The target was a DUF4307 domain-containing protein from Candidatus Phosphoribacter hodrii.

Target sequence: MSSQRPRITPGTGKWWALGIAFTLAFTGFASWKVLSVADQAIDVTLTAVSVVDDRTTVVTFDLHRPPAQAVVCTVQAQDQRKAVVGTVTVDLPPATERTTTHQVTVKTTTRAFTGLVHDCVRA

Starting nanobody (VHH), numbered sequentially along the chain: EVQLVESGGGLVQAGGSLRLSCAASGSIAGYRFVGWYRQAPGKQRVVVASISRAGALTYSNSVKGRFTISRDNAKNTVYLQMNSLKPEDTAVYYCWLYDYAGRNYWGQGTQVTVSS

All structures and binding effects described here were predicted by computation, and none was measured.

The first mutant, L57P, altered CDR2 of the starting nanobody, which served as the initial template. Leu57 lay against the target's Gln103 and shared a backbone-to-backbone hydrogen bond with it. The mutation was expected to reduce affinity sharply, and no reliable pose emerged. Proline lacks an amide hydrogen and restricts the backbone, so it probably disrupted the pairing with this target strand.

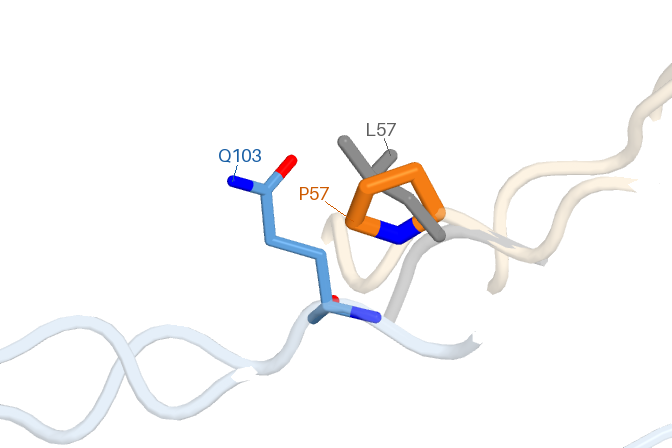
L57P is overlaid on the template's pose beside target Gln103, with the old side chain gray, the new one orange and the target blue. The close-ups each come from a single predicted structure, whose polar contacts are dashed; the text counts only contacts that most of the models share.

A56Q replaced a CDR2 alanine that rested on the target's Val90. This change was expected to reduce affinity. Gln56 kept the Val90 contact and hydrogen-bonded to the backbone of target Asp91, but the nanobody shifted. Its Arg32 reached target Ala123 and its Phe33 reached target Pro94, while Leu57 lost both contacts with target Gln103 and Thr58 lost its hydrogen bond to target His102. The gains apparently could not repay the loss of strand pairing.

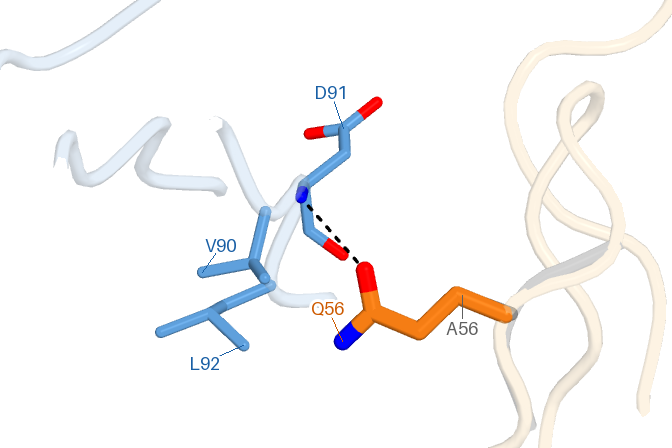
A56Q is shown with target Val90, Asp91 and Leu92, the template overlaid on the new pose.

In S52T/A101G, the nanobody's Ser52 in CDR2 had only grazed target Asp91, and its Ala101 in CDR3 had no consistent target contact. The pair was expected to reduce affinity greatly. No trustworthy complex was obtained, and the effects of a branched threonine and a flexible glycine could not be separated.

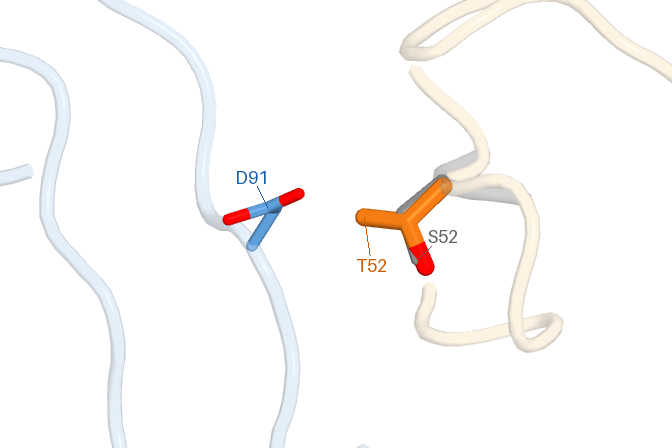
S52T appears beside target Asp91.

A54W put tryptophan in place of a CDR2 alanine that brushed the target's Val90. A large reduction in affinity was expected. The mutant could not be placed with confidence, perhaps because the rigid indole ring was hard to accommodate beside the target strand.

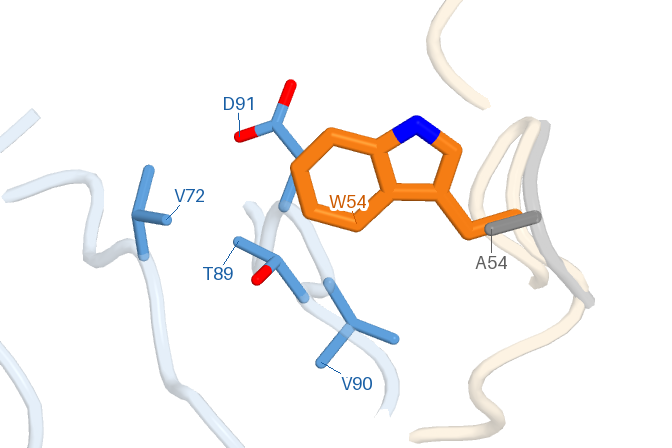
A54W is overlaid on the template's pose near target Val72, Thr89, Val90 and Asp91.

S50Y changed a CDR2 serine that made marginal contact with target Pro93. Tyrosine was expected to reduce affinity severely and gave no dependable pose. Serine's sparse contact need not have meant that there was room for an aromatic ring.

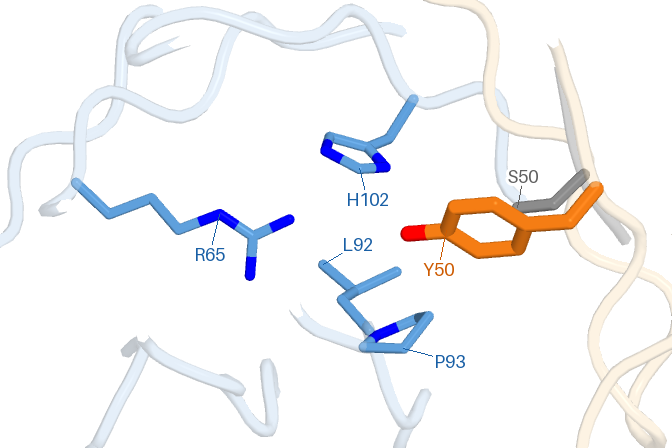
S50Y is shown among target Arg65, Leu92, Pro93 and His102.

L57S/T58R changed two CDR2 neighbours. Leu57 paired with target Gln103, while Thr58 lay against target Pro93 and His102 and hydrogen-bonded to the histidine. Together the mutations were expected to reduce affinity markedly, and the binding mode became uncertain. Lost leucine packing, crowding by arginine or both could have been responsible.

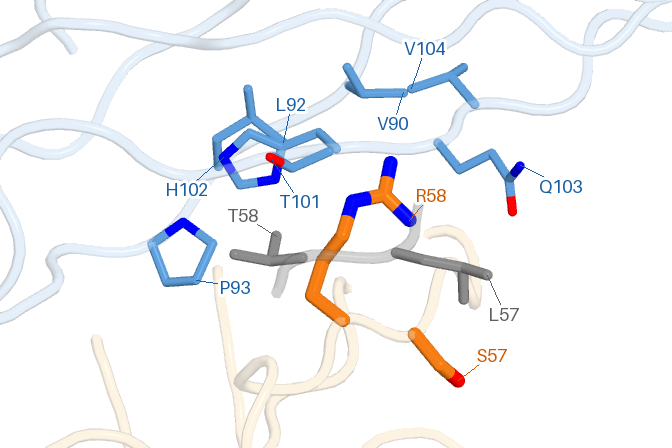
L57S/T58R is shown with target Val90, Leu92, Pro93 and Thr101 through Val104.

S52K placed a positive charge where the nanobody's serine lightly touched target Asp91. Affinity was expected to fall steeply. No credible pose supported a salt bridge to the aspartate, and the long lysine may simply not have fitted.

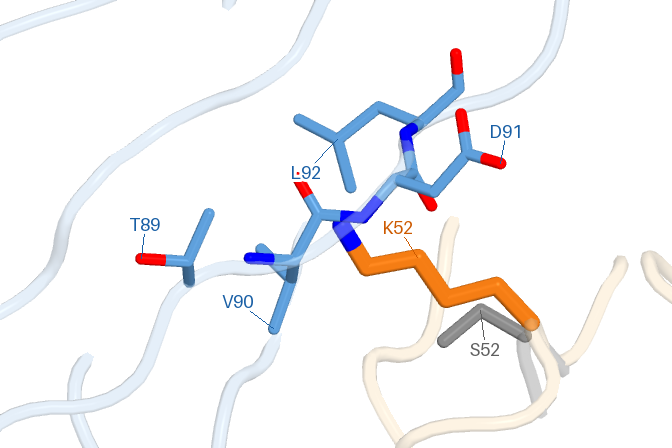
S52K is overlaid on the template's pose beside target Thr89 through Leu92.

S52R substituted arginine for the same serine at the edge of target Asp91. It too was expected to reduce affinity greatly, leaving the pose unresolved. Every mutant that enlarged position 52 fared badly, which suggested that space mattered more there than complementary charge.

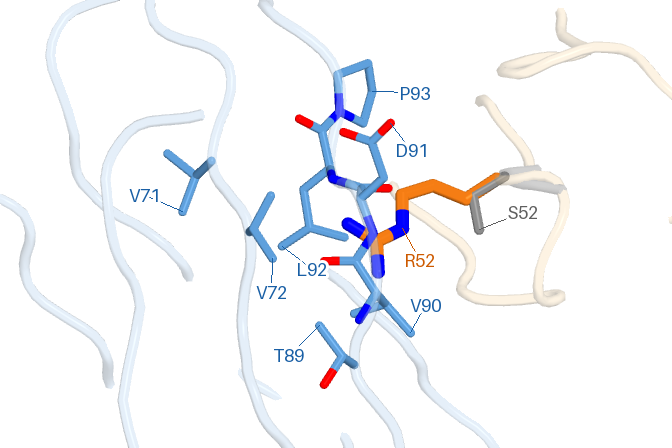
S52R is overlaid on the template's pose near target Val71, Val72 and Thr89 through Pro93.

With S50E, the nanobody serine that skimmed target Pro93 became a glutamate. The expected result was a large loss of affinity, and no reliable complex was found. Glutamate added both length and a charge that the target's proline could not balance, and either might have been costly.

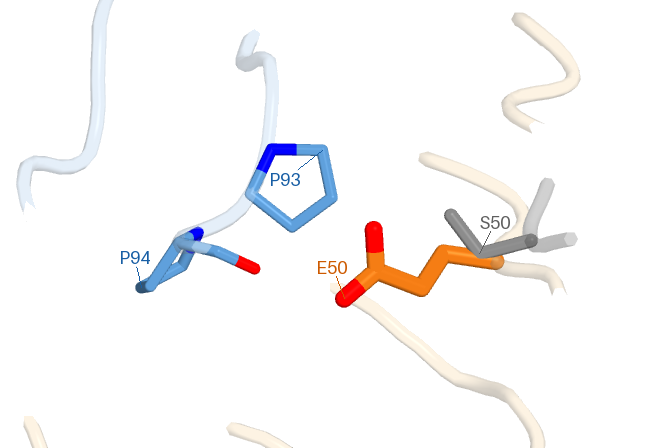
S50E appears next to target Pro93 and Pro94.

F33V altered the CDR1 phenylalanine that lay across the target's Asp91, Leu92 and Pro93. Valine was expected to reduce affinity strongly. The mutant had no well-defined pose, plausibly because a short, branched side chain could not cover the same surface as the ring.

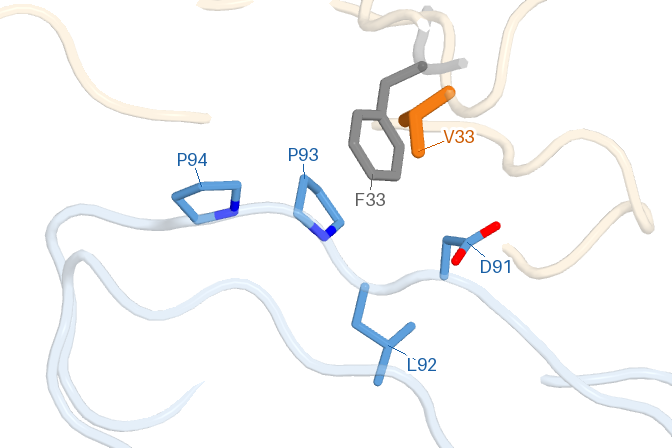
F33V is shown against target Asp91 through Pro94.

T58S removed a methyl group from the nanobody threonine that contacted target Pro93 and His102. This mutation was expected to enhance affinity, and the mutant became the template. Ser58 retained both contacts, including the hydrogen bond to His102, so the contacts did not explain the gain. The smaller residue may have sat more comfortably while still supplying a hydroxyl.

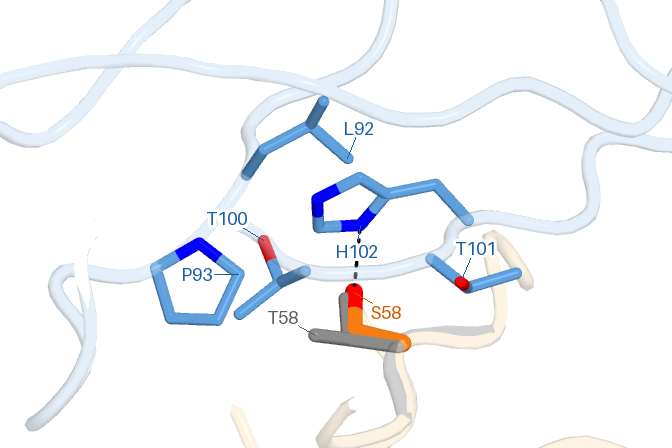
T58S is shown with target Leu92, Pro93, Thr100, Thr101 and His102.

On the T58S template, F33L exchanged the ring covering target Asp91, Leu92 and Pro93 for leucine. A much lower affinity was expected, and the complex could not be modelled reliably. Since valine and leucine both fell short, hydrophobicity alone seemed insufficient, and phenylalanine's broad, flat face probably mattered.

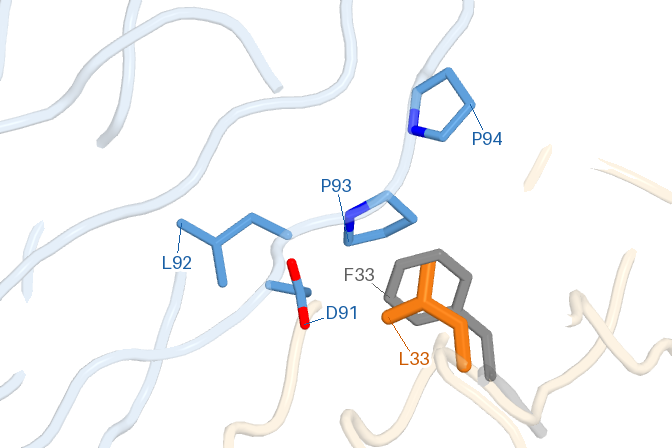
F33L appears alongside target Asp91 through Pro94.

R32K/N104D combined mutations in CDR1 and CDR3. The nanobody's Arg32 pressed against target Asp91 and formed a salt bridge with it, whereas its Asn104 had no persistent target contact. The pair was expected to enhance affinity greatly and joined T58S in the template. Lys32 still lay against Asp91 but lacked the salt bridge, and Asp104 gained no steady contact. These contacts offered no explanation for the improvement, and neither mutation could be credited alone.

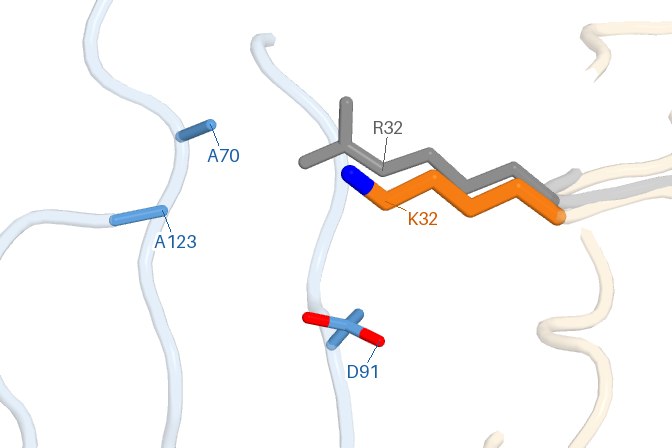
R32K is shown with target Ala70, Asp91 and Ala123.

S50G removed the nanobody side chain that just reached target Pro93. Glycine was expected to reduce affinity substantially. Position 50 no longer touched the target consistently, although the framework's Asn61 and Lys64 gained hydrogen bonds to target Thr101. With both larger and smaller replacements disfavored, serine may have been helping to hold CDR2 in shape.

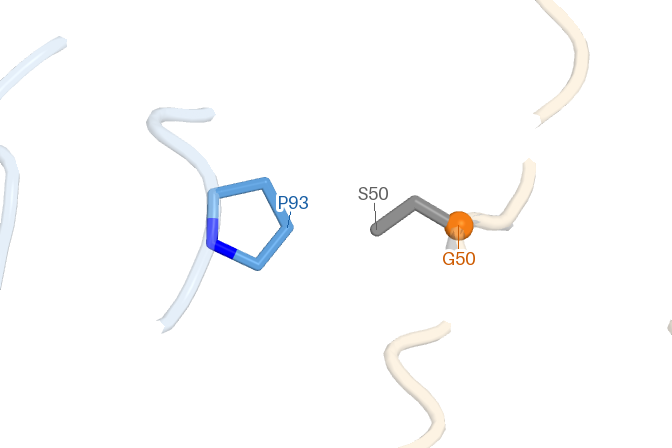
S50G appears beside target Pro93.

A54M lengthened the CDR2 alanine, which in this template grazed target Thr89 and Val90. Affinity was expected to remain essentially unchanged, and the template was kept. Met54 also reached target Val88, but all its contacts stayed faint. A flexible chain was apparently tolerated where tryptophan had not been on the earlier template, yet it added little.

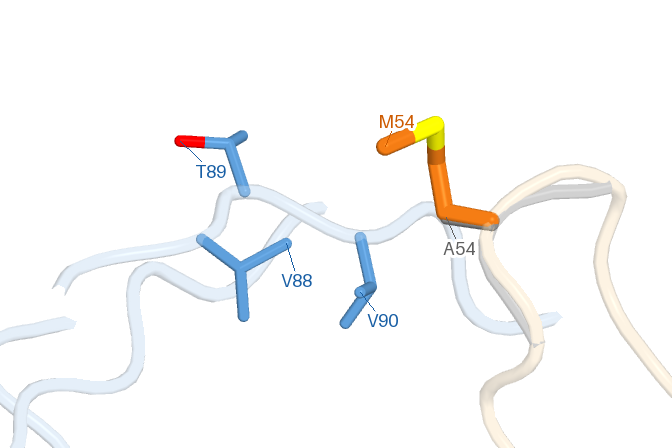
A54M is shown near target Val88, Thr89 and Val90.

S58P replaced the nanobody serine that now leaned on target His102 and hydrogen-bonded to it. Proline was expected to reduce affinity drastically, and no convincing pose remained. It removed the hydroxyl and probably distorted the backbone between the nanobody's Leu57 and Tyr59, both of which paired with the target strand.

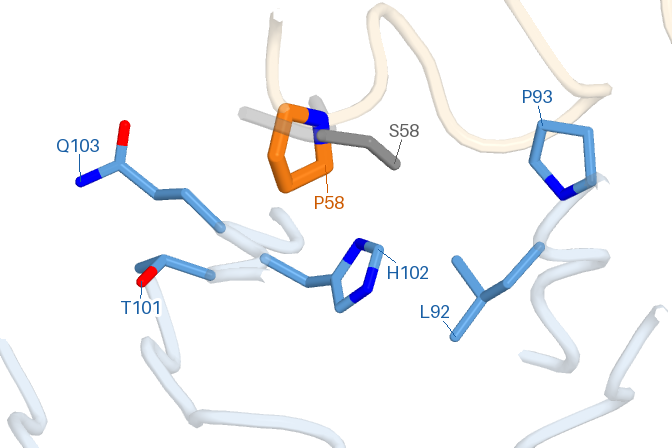
S58P is shown with target Leu92, Pro93 and Thr101 through Gln103.

A54Q introduced glutamine at the alanine that lightly contacted target Thr89 and Val90. It was expected to enhance affinity and was carried forward. Gln54 settled against Val90 and hydrogen-bonded to both the backbone and the side chain of target Asp91. Because the similarly sized methionine had made no real difference, the amide's hydrogen bonds were the likely source of the gain.

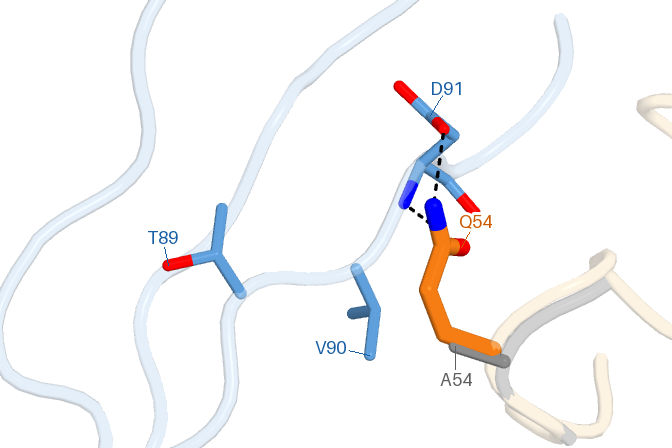
A54Q appears with target Thr89, Val90 and Asp91.

The best design overall was R32K/A54Q/T58S/N104D, a combination expected to enhance affinity greatly over the starting nanobody. Its interface was predicted with confidence.

Final sequence: EVQLVESGGGLVQAGGSLRLSCAASGSIAGYKFVGWYRQAPGKQRVVVASISRQGALSYSNSVKGRFTISRDNAKNTVYLQMNSLKPEDTAVYYCWLYDYAGRDYWGQGTQVTVSS

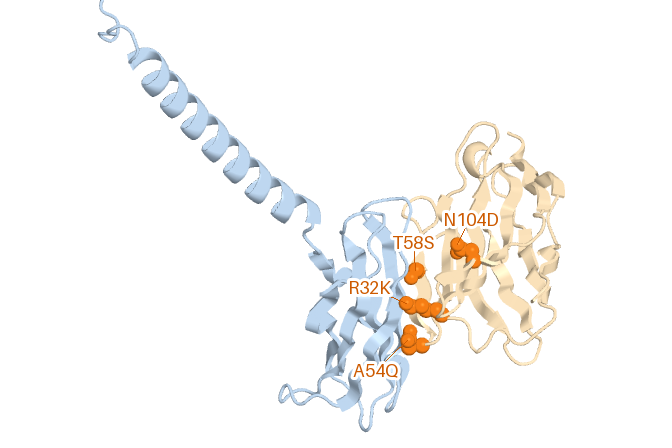
The final complex shows the target in pale blue and the nanobody in pale orange, with the R32K/A54Q/T58S/N104D side chains as orange spheres.

The predictions favored a binder that paired its backbone with a target strand, Leu57 with target Gln103 and Tyr59 with target Thr101. Between them, position 58 did best with a small, hydroxyl-bearing serine facing target His102. Along the target's Val90 to Pro93 stretch, the preferred binder residues were an aromatic Phe33, a small Ala56 and a flexible, polar Gln54 that hydrogen-bonded to Asp91. Lys32 also rested on that aspartate, though it was assessed only together with the binder's Asp104.

Framework residues extended the modelled interface but were never varied. The binder's Val46 and Val47 met the target loop at Ala95 and Thr96, its Asn61 hydrogen-bonded to target Glu97, and its Lys64 formed a salt bridge with target Asp62.

The predictions also favored keeping the binder's Ser50 and Ser52, however slight their contacts looked. They disfavored proline at 57 or 58, smaller aliphatic residues at 33, tryptophan at 54, long basic side chains at 52, and new contacts gained at the expense of the strand pairing.